Residue edits in a minibinder against a Cytophagales cupin domain protein

The target is a cupin domain protein from Cytophagales.

Target sequence: MIHFRKSITYTLLLGTFISTAAYSQTKRQANMAQVQDTALFPKGDPLPGSYFTGNAFFTPLIAKDKNNDFLMGSVTFEPGARTNWHTHPRGQVLIVTEGAGFYQEKNKDARPIKKGDVVNIPENVEHWHGAAAQTKMVHIAITNYEGETNVVWLKPVSEEDYNAVNKQ

Starting binder sequence: MDIEKIDFENMTPEELEKLFEEMLEELKERRKKNGEYPTVEELQALSRVYRKYDGLSGSKKFEKKIFQYLL

Predicted complex (target, then binder):
Amino acid sequence: MIHFRKSITYTLLLGTFISTAAYSQTKRQANMAQVQDTALFPKGDPLPGSYFTGNAFFTPLIAKDKNNDFLMGSVTFEPGARTNWHTHPRGQVLIVTEGAGFYQEKNKDARPIKKGDVVNIPENVEHWHGAAAQTKMVHIAITNYEGETNVVWLKPVSEEDYNAVNKQ
Amino acid sequence: MDIEKIDFENMTPEELEKLFEEMLEELKERRKKNGEYPTVEELQALSRVYRKYDGLSGSKKFEKKIFQYLL
């Protein structure tokens, strides 16, 4: 039918033959473009507004099991989005896979982070992380458990504090 | 209960609240009895049920209960 046989986008040429061939090529090219445009992992479901400012999303990759005493997932922060202040009783590792943002420990200057950076977050250190104001950020999080707990959520990062970080 | 395949889209807030508690209790019992952990699909199902509940009820009742499974 029309939506399966349409070959339109590449057609700079004539007529009815081009429509059929262009339909097939357009569909093939759309598939290739979608592969090139897709993130490393799906964006996933929205994260709770009580623990994040702005729009953040999560795709779980490895749930805790007998072999993996951690939760691993991909976290997407839209521009301006960030976590609350929080701690991890057994620490966390971040691996930035796309974009740019910030990581900040309490009473320290924020550290810019970008694609390719790895952040090793010590246990019980109060911190936050998120996207820059104009750029999304995606990172893998590997979060270790202490029993059934892997995080202690604290207060939001205020707009004032966030804006100060982004002016650095 | 097949947690990952439950159809909850037409449930009322009261039904969703009961469902969420039943899902949590089942996962807790499987953990205690067999040492089983939630699968990725089960974690996603929990998140989607709680989010629908919050959207309909305006409550944040379950956010603290699920944070240990999400991040």

None of these binders has been made or assayed, so all structures and effects on binding are predictions.

The first design carries Thr39Gln, and its predicted binding is weaker than that of the starting binder, which remains the parent. Binder Thr39 lies in a loop and only grazes target Ala63. The glutamine variant cannot be placed reliably on the target, a loss that this marginal contact does not explain.

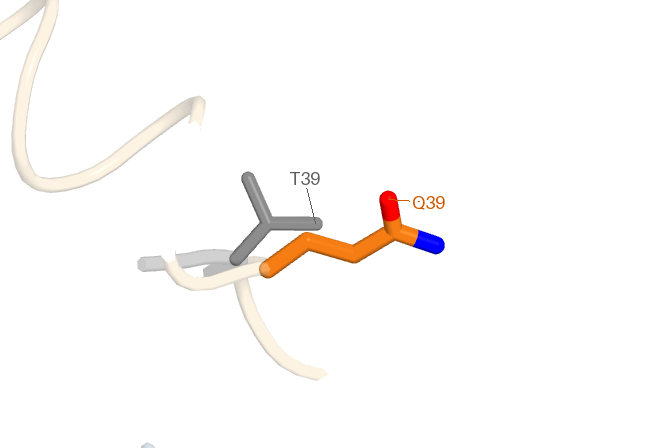
Thr39Gln, with the old side chain gray and the new one orange; target residues, blue in close-ups, are too distant to be drawn here. The close-ups each come from a single predicted structure, whose polar contacts are dashed; the description keeps to bonds found in a majority of the models.

Tyr37Phe/Arg51Met improves predicted binding. In the binder loop, Tyr37 rests against target Lys64 and Asp65, whereas Phe37, lacking the hydroxyl, meets Lys64, Tyr145 and Glu148. On helix 2, Met51 keeps the arginine's contact with target Pro46, and an uncharged chain may suit that nonpolar ring better. Elsewhere, binder Tyr69 gains a backbone hydrogen bond to target Tyr145. The effects of the edits cannot be separated, and both pass into the new parent.

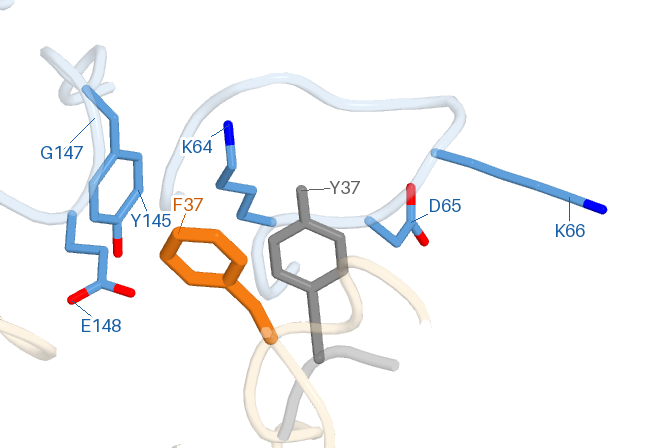
Tyr37Phe near target Lys64, Asp65, Tyr145 and Glu148.

With Glu63Ala/Tyr69Gln, predicted binding is greatly reduced. Both positions are on binder helix 3, where Glu63 lies against target Pro48 and Tyr51 and hydrogen bonds to Ser50, while Tyr69 makes the backbone bond to target Tyr145. No dependable complex emerges. Alanine cannot keep the bond to Ser50, but either edit could be responsible.

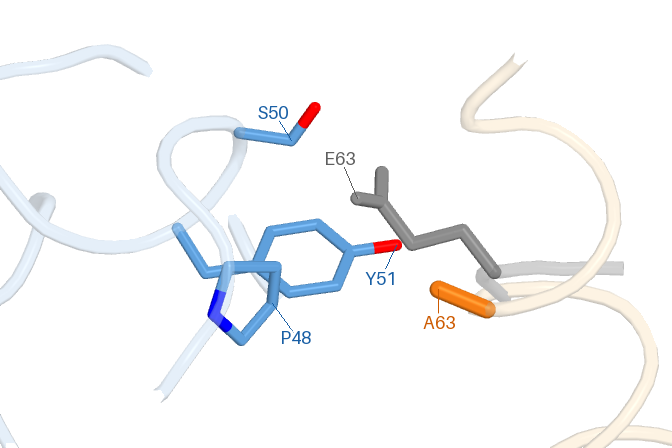
Glu63Ala with target Pro48, Ser50 and Tyr51.

Glu63Ile alone also makes predicted binding much weaker, and the binder's placement becomes uncertain. Isoleucine offers nonpolar surface to target Pro48 and Tyr51 but cannot accept a hydrogen bond from Ser50, which suggests that the glutamate's polar tip matters.

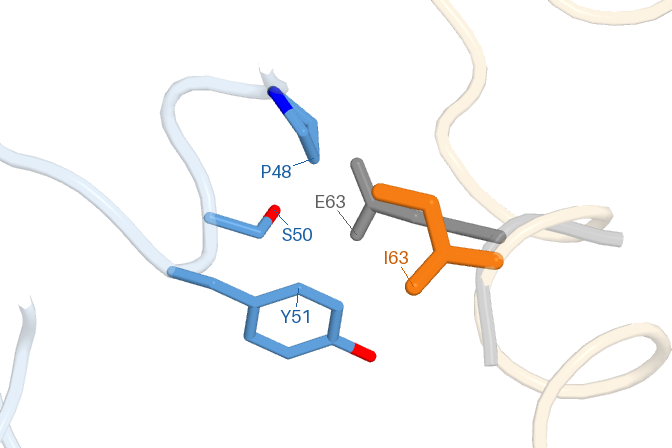
Glu63Ile beside target Pro48, Ser50 and Tyr51.

Predicted binding is stronger with Met51Trp. Methionine touches only target Pro46, while tryptophan spans Pro46 and Pro48 and hydrogen bonds to the Pro46 backbone. The indole probably suits this loop because it combines a broad face for proline rings with an NH donor. The binder also shifts, bringing its Leu43 against target Pro60 and its Ser47 into a hydrogen bond with target Asp45. This design becomes the parent.

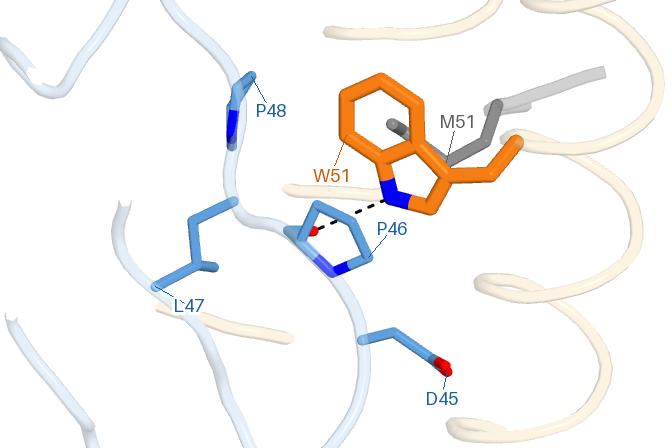
Met51Trp with target Asp45, Pro46, Leu47 and Pro48.

Trp51Leu reduces predicted binding. The smaller leucine still reaches target Pro48 but neither touches Pro46 nor bonds to its backbone. As the binder moves, its Ser47 also leaves target Asp45. New hydrogen bonds from binder Glu63 to the target backbone at Gly49 and Ser50 apparently do not compensate.

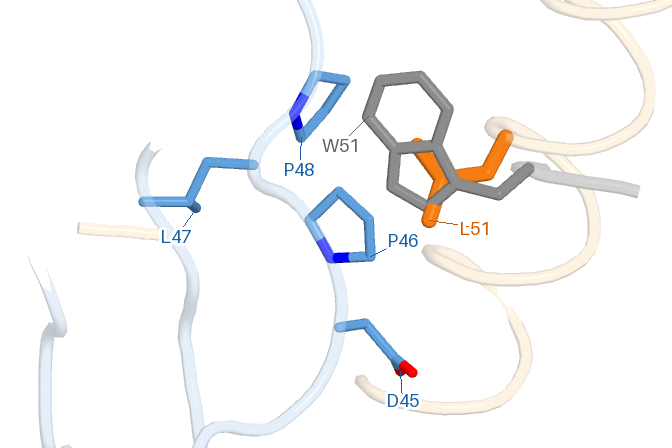
Trp51Leu alongside target residues Asp45 to Pro48.

The Gln44Phe/Trp51Asn design shows much weaker predicted binding. On helix 2, Phe44 keeps the glutamine's contact with target Pro60 and adds Thr59. Binder Asn51 preserves the hydrogen bond to the target Pro46 backbone but gives up the packing against both Pro46 and Pro48. The bond alone may be insufficient, although the bulkier Phe44 and an altered binding position could also contribute.

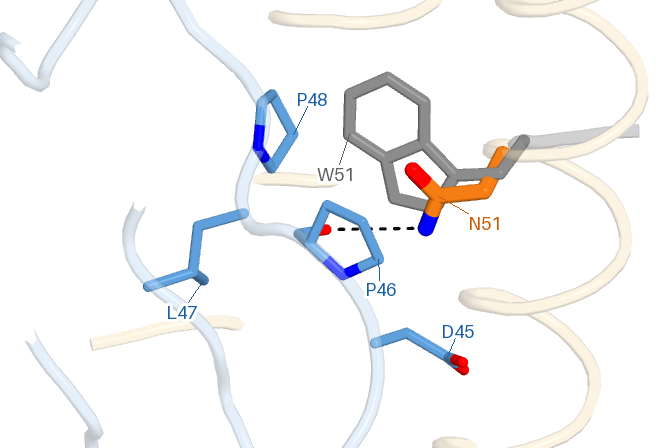
Trp51Asn with target Asp45, Pro46, Leu47 and Pro48.

Arg31Glu leaves predicted binding essentially unchanged. This helix 1 edit replaces a salt bridge to target Glu148 with two neighbouring negative charges, normally an unfavorable exchange. The salt bridge may contribute little, or its loss may be offset by a backbone hydrogen bond that forms between binder Leu71 and target Asn150 as the binder resettles. The parent keeps Arg31.

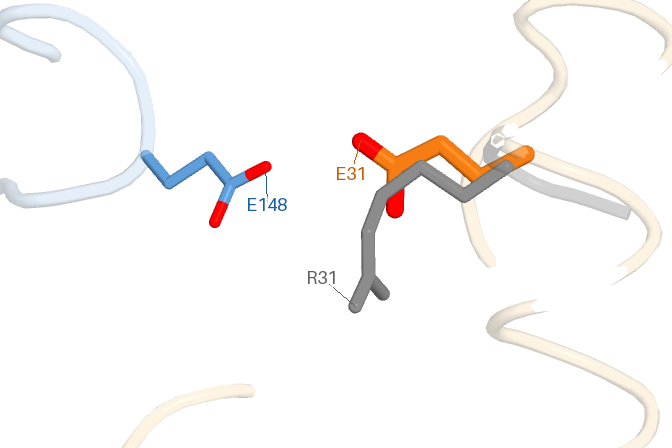
Arg31Glu next to target Glu148.

Glu63Met sharply reduces predicted binding and yields no trustworthy model of the complex. Methionine is long and flexible enough in principle to lie against target Pro48 as glutamate does, but it is a poor hydrogen bond partner for target Ser50. As with isoleucine, the missing carboxylate is the likely cause.

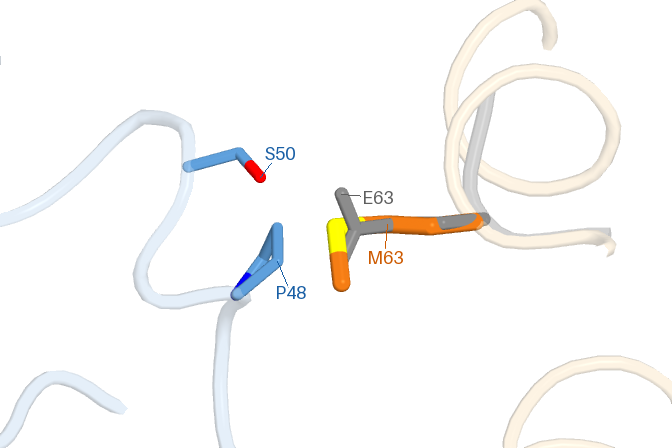
Glu63Met with target Pro48 and Ser50.

Predicted binding is much weaker with Arg48Asp. Arg48 on binder helix 2 forms a salt bridge with target Asp45, and aspartate puts a like charge there instead. Repulsion and the lost ion pair probably outweigh the contacts gained as the binder shifts, such as its Tyr50 against target Pro48. Charge reversal is thus far more costly here than at binder position 31.

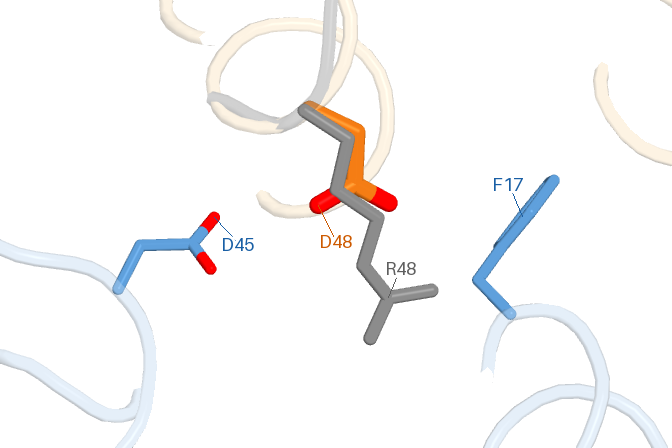
Arg48Asp with target Phe17 and Asp45.

Val40Tyr causes a large reduction in predicted binding. Val40, on helix 2, fits against target Pro60, Leu61, Ile62 and Ala63, a nonpolar stretch where a strand runs into a loop. The variant has no well-defined position on the target, plausibly because tyrosine is too large for this space.

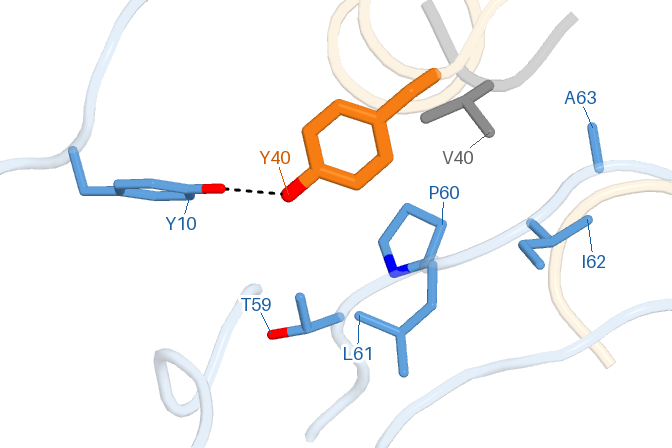
Val40Tyr with target Tyr10 and residues Thr59 to Ala63.

For Trp51Phe, predicted binding is far weaker. Phenylalanine covers target Pro46, Leu47 and Pro48 but has no donor for the Pro46 backbone, and binder Ser47 loses its hold on target Asp45. An aromatic ring alone therefore seems inadequate. The contacts do not explain why phenylalanine fares worse than leucine.

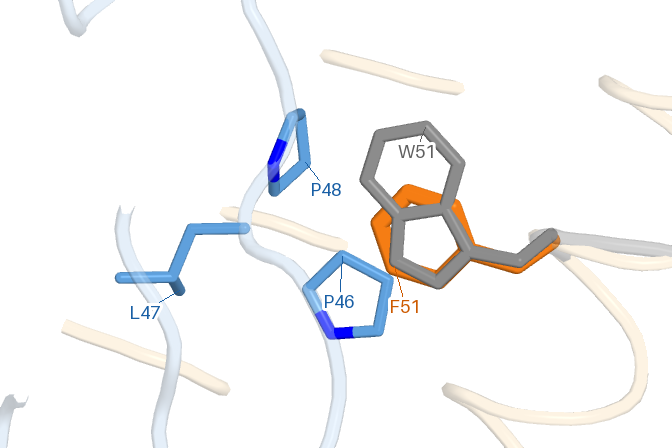
Trp51Phe beside target Pro46, Leu47 and Pro48.

Leu71Asp greatly reduces predicted binding. The binder's terminal leucine sits among target Leu47, Phe52 and Trp153, and with aspartate the bound arrangement is no longer predicted with confidence. A carboxylate would have to shed water to enter this hydrophobic patch, which probably accounts for the loss.

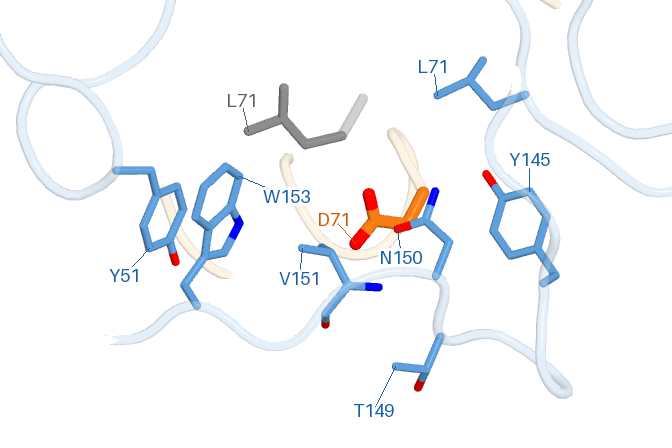
Binder Leu71Asp with target residues including Tyr51, Asn150, Val151 and Trp153.

Val40Ala gives weaker predicted binding. Alanine retains only the valine's contact with target Pro60, losing Leu61, Ile62 and Ala63, and binder Gln44 comes away from Pro60 as the binder moves. Taken with the tyrosine result, this suggests that the site favors a side chain of intermediate size.

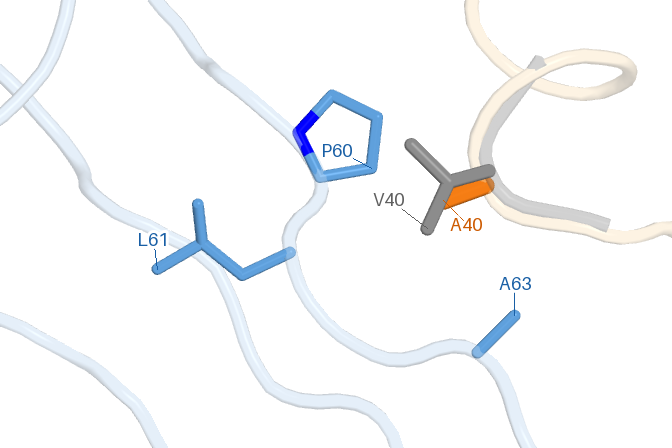
Val40Ala with target Pro60, Leu61 and Ala63.

Predicted binding is strongly reduced by Trp51Arg/Leu71Ile. Binder Arg51 forms a salt bridge with target Asp45 and still touches Pro46, but lacks the tryptophan's backbone hydrogen bond and its contact with target Pro48. Binder Ile71 meets target Leu47, Phe52 and Trp153 just as leucine does. The contacts change more at position 51, but a cost from isoleucine's different branching cannot be excluded.

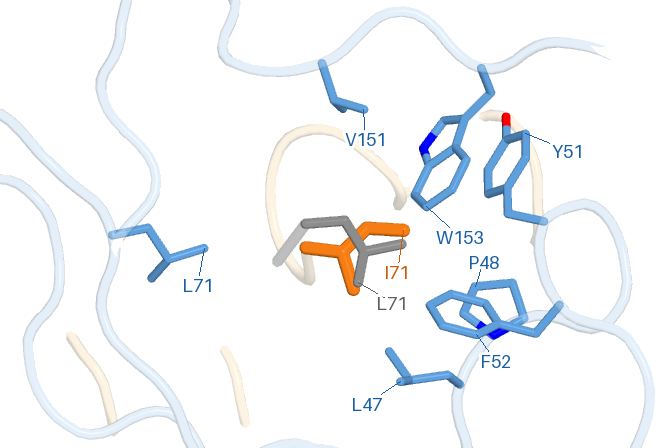
Binder Leu71Ile with target residues including Leu47, Phe52 and Trp153.

With Phe67Asn, predicted binding is weaker. On helix 3, Phe67 lies against target Leu47, Pro48 and Tyr51. Asparagine keeps the latter two contacts and adds a hydrogen bond to target Ser50, while binder Leu70 moves against target Leu47. The new bond seems not to repay the loss of a large nonpolar surface.

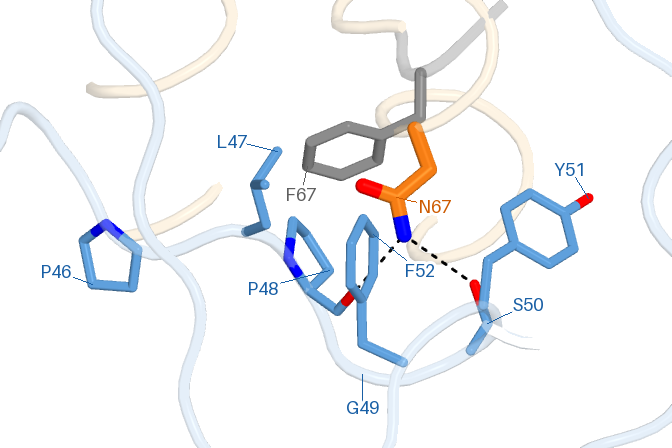
Phe67Asn along target residues Pro46 to Phe52.

Leu70Phe improves predicted binding and is carried forward. In the binder's terminal loop, both leucine and phenylalanine touch Phe58 on a target strand. Pairing two aromatic rings may give a closer fit, but the contacts alone do not explain the gain: position 70 acquires no new partner, and binder Phe67 loses target Leu47 as the binder adjusts.

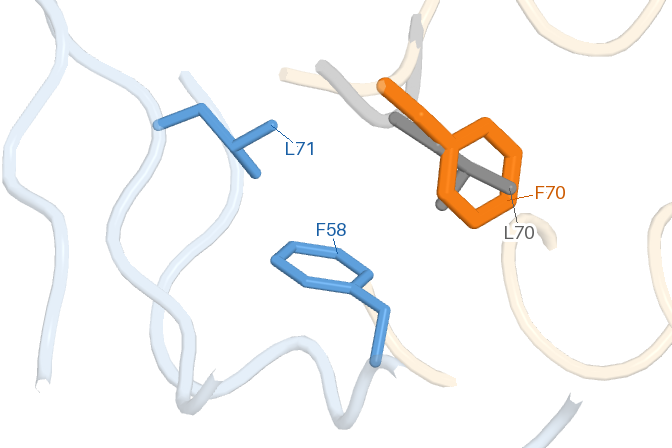
Leu70Phe with Phe58 and Leu71 of the target.

This last design is the best overall and differs from the start by Tyr37Phe/Arg51Trp/Leu70Phe. Its predicted binding is much stronger than that of the starting binder, and its interface is modelled with moderate confidence.

Final binder sequence: MDIEKIDFENMTPEELEKLFEEMLEELKERRKKNGEFPTVEELQALSRVYWKYDGLSGSKKFEKKIFQYFL

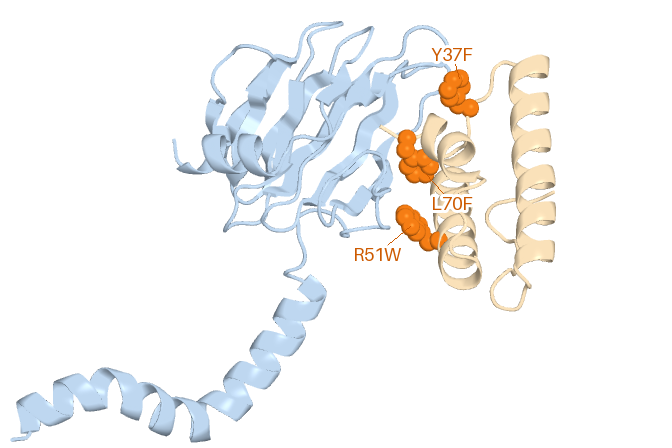
The final complex, with the target pale blue, the binder pale orange and the side chains that differ from the start shown as orange spheres.

The predictions favor a binder that covers this target's prolines and hydrophobic patches while keeping a few specific polar contacts. At binder position 51 they favor tryptophan, which both covers the target's Pro46 to Pro48 loop and hydrogen bonds to its backbone. They also favor binder Glu63 for target Ser50, binder Arg48 for target Asp45, and a compact valine at position 40 against the target strand around Pro60. At the binder's C-terminal end, large nonpolar side chains are preferred: Phe67 against target Pro48, Phe70 against target Phe58, and Leu71 among target Leu47, Phe52, Phe58 and Trp153. Binder Phe37 is supported only as part of a paired edit, and position 31 tolerates a charge reversal.

The predictions argue against a smaller side chain at binder position 51, a nonpolar one at 63, an acidic one at 48 or 71, a small polar one at 67, and one much larger or smaller than valine at 40.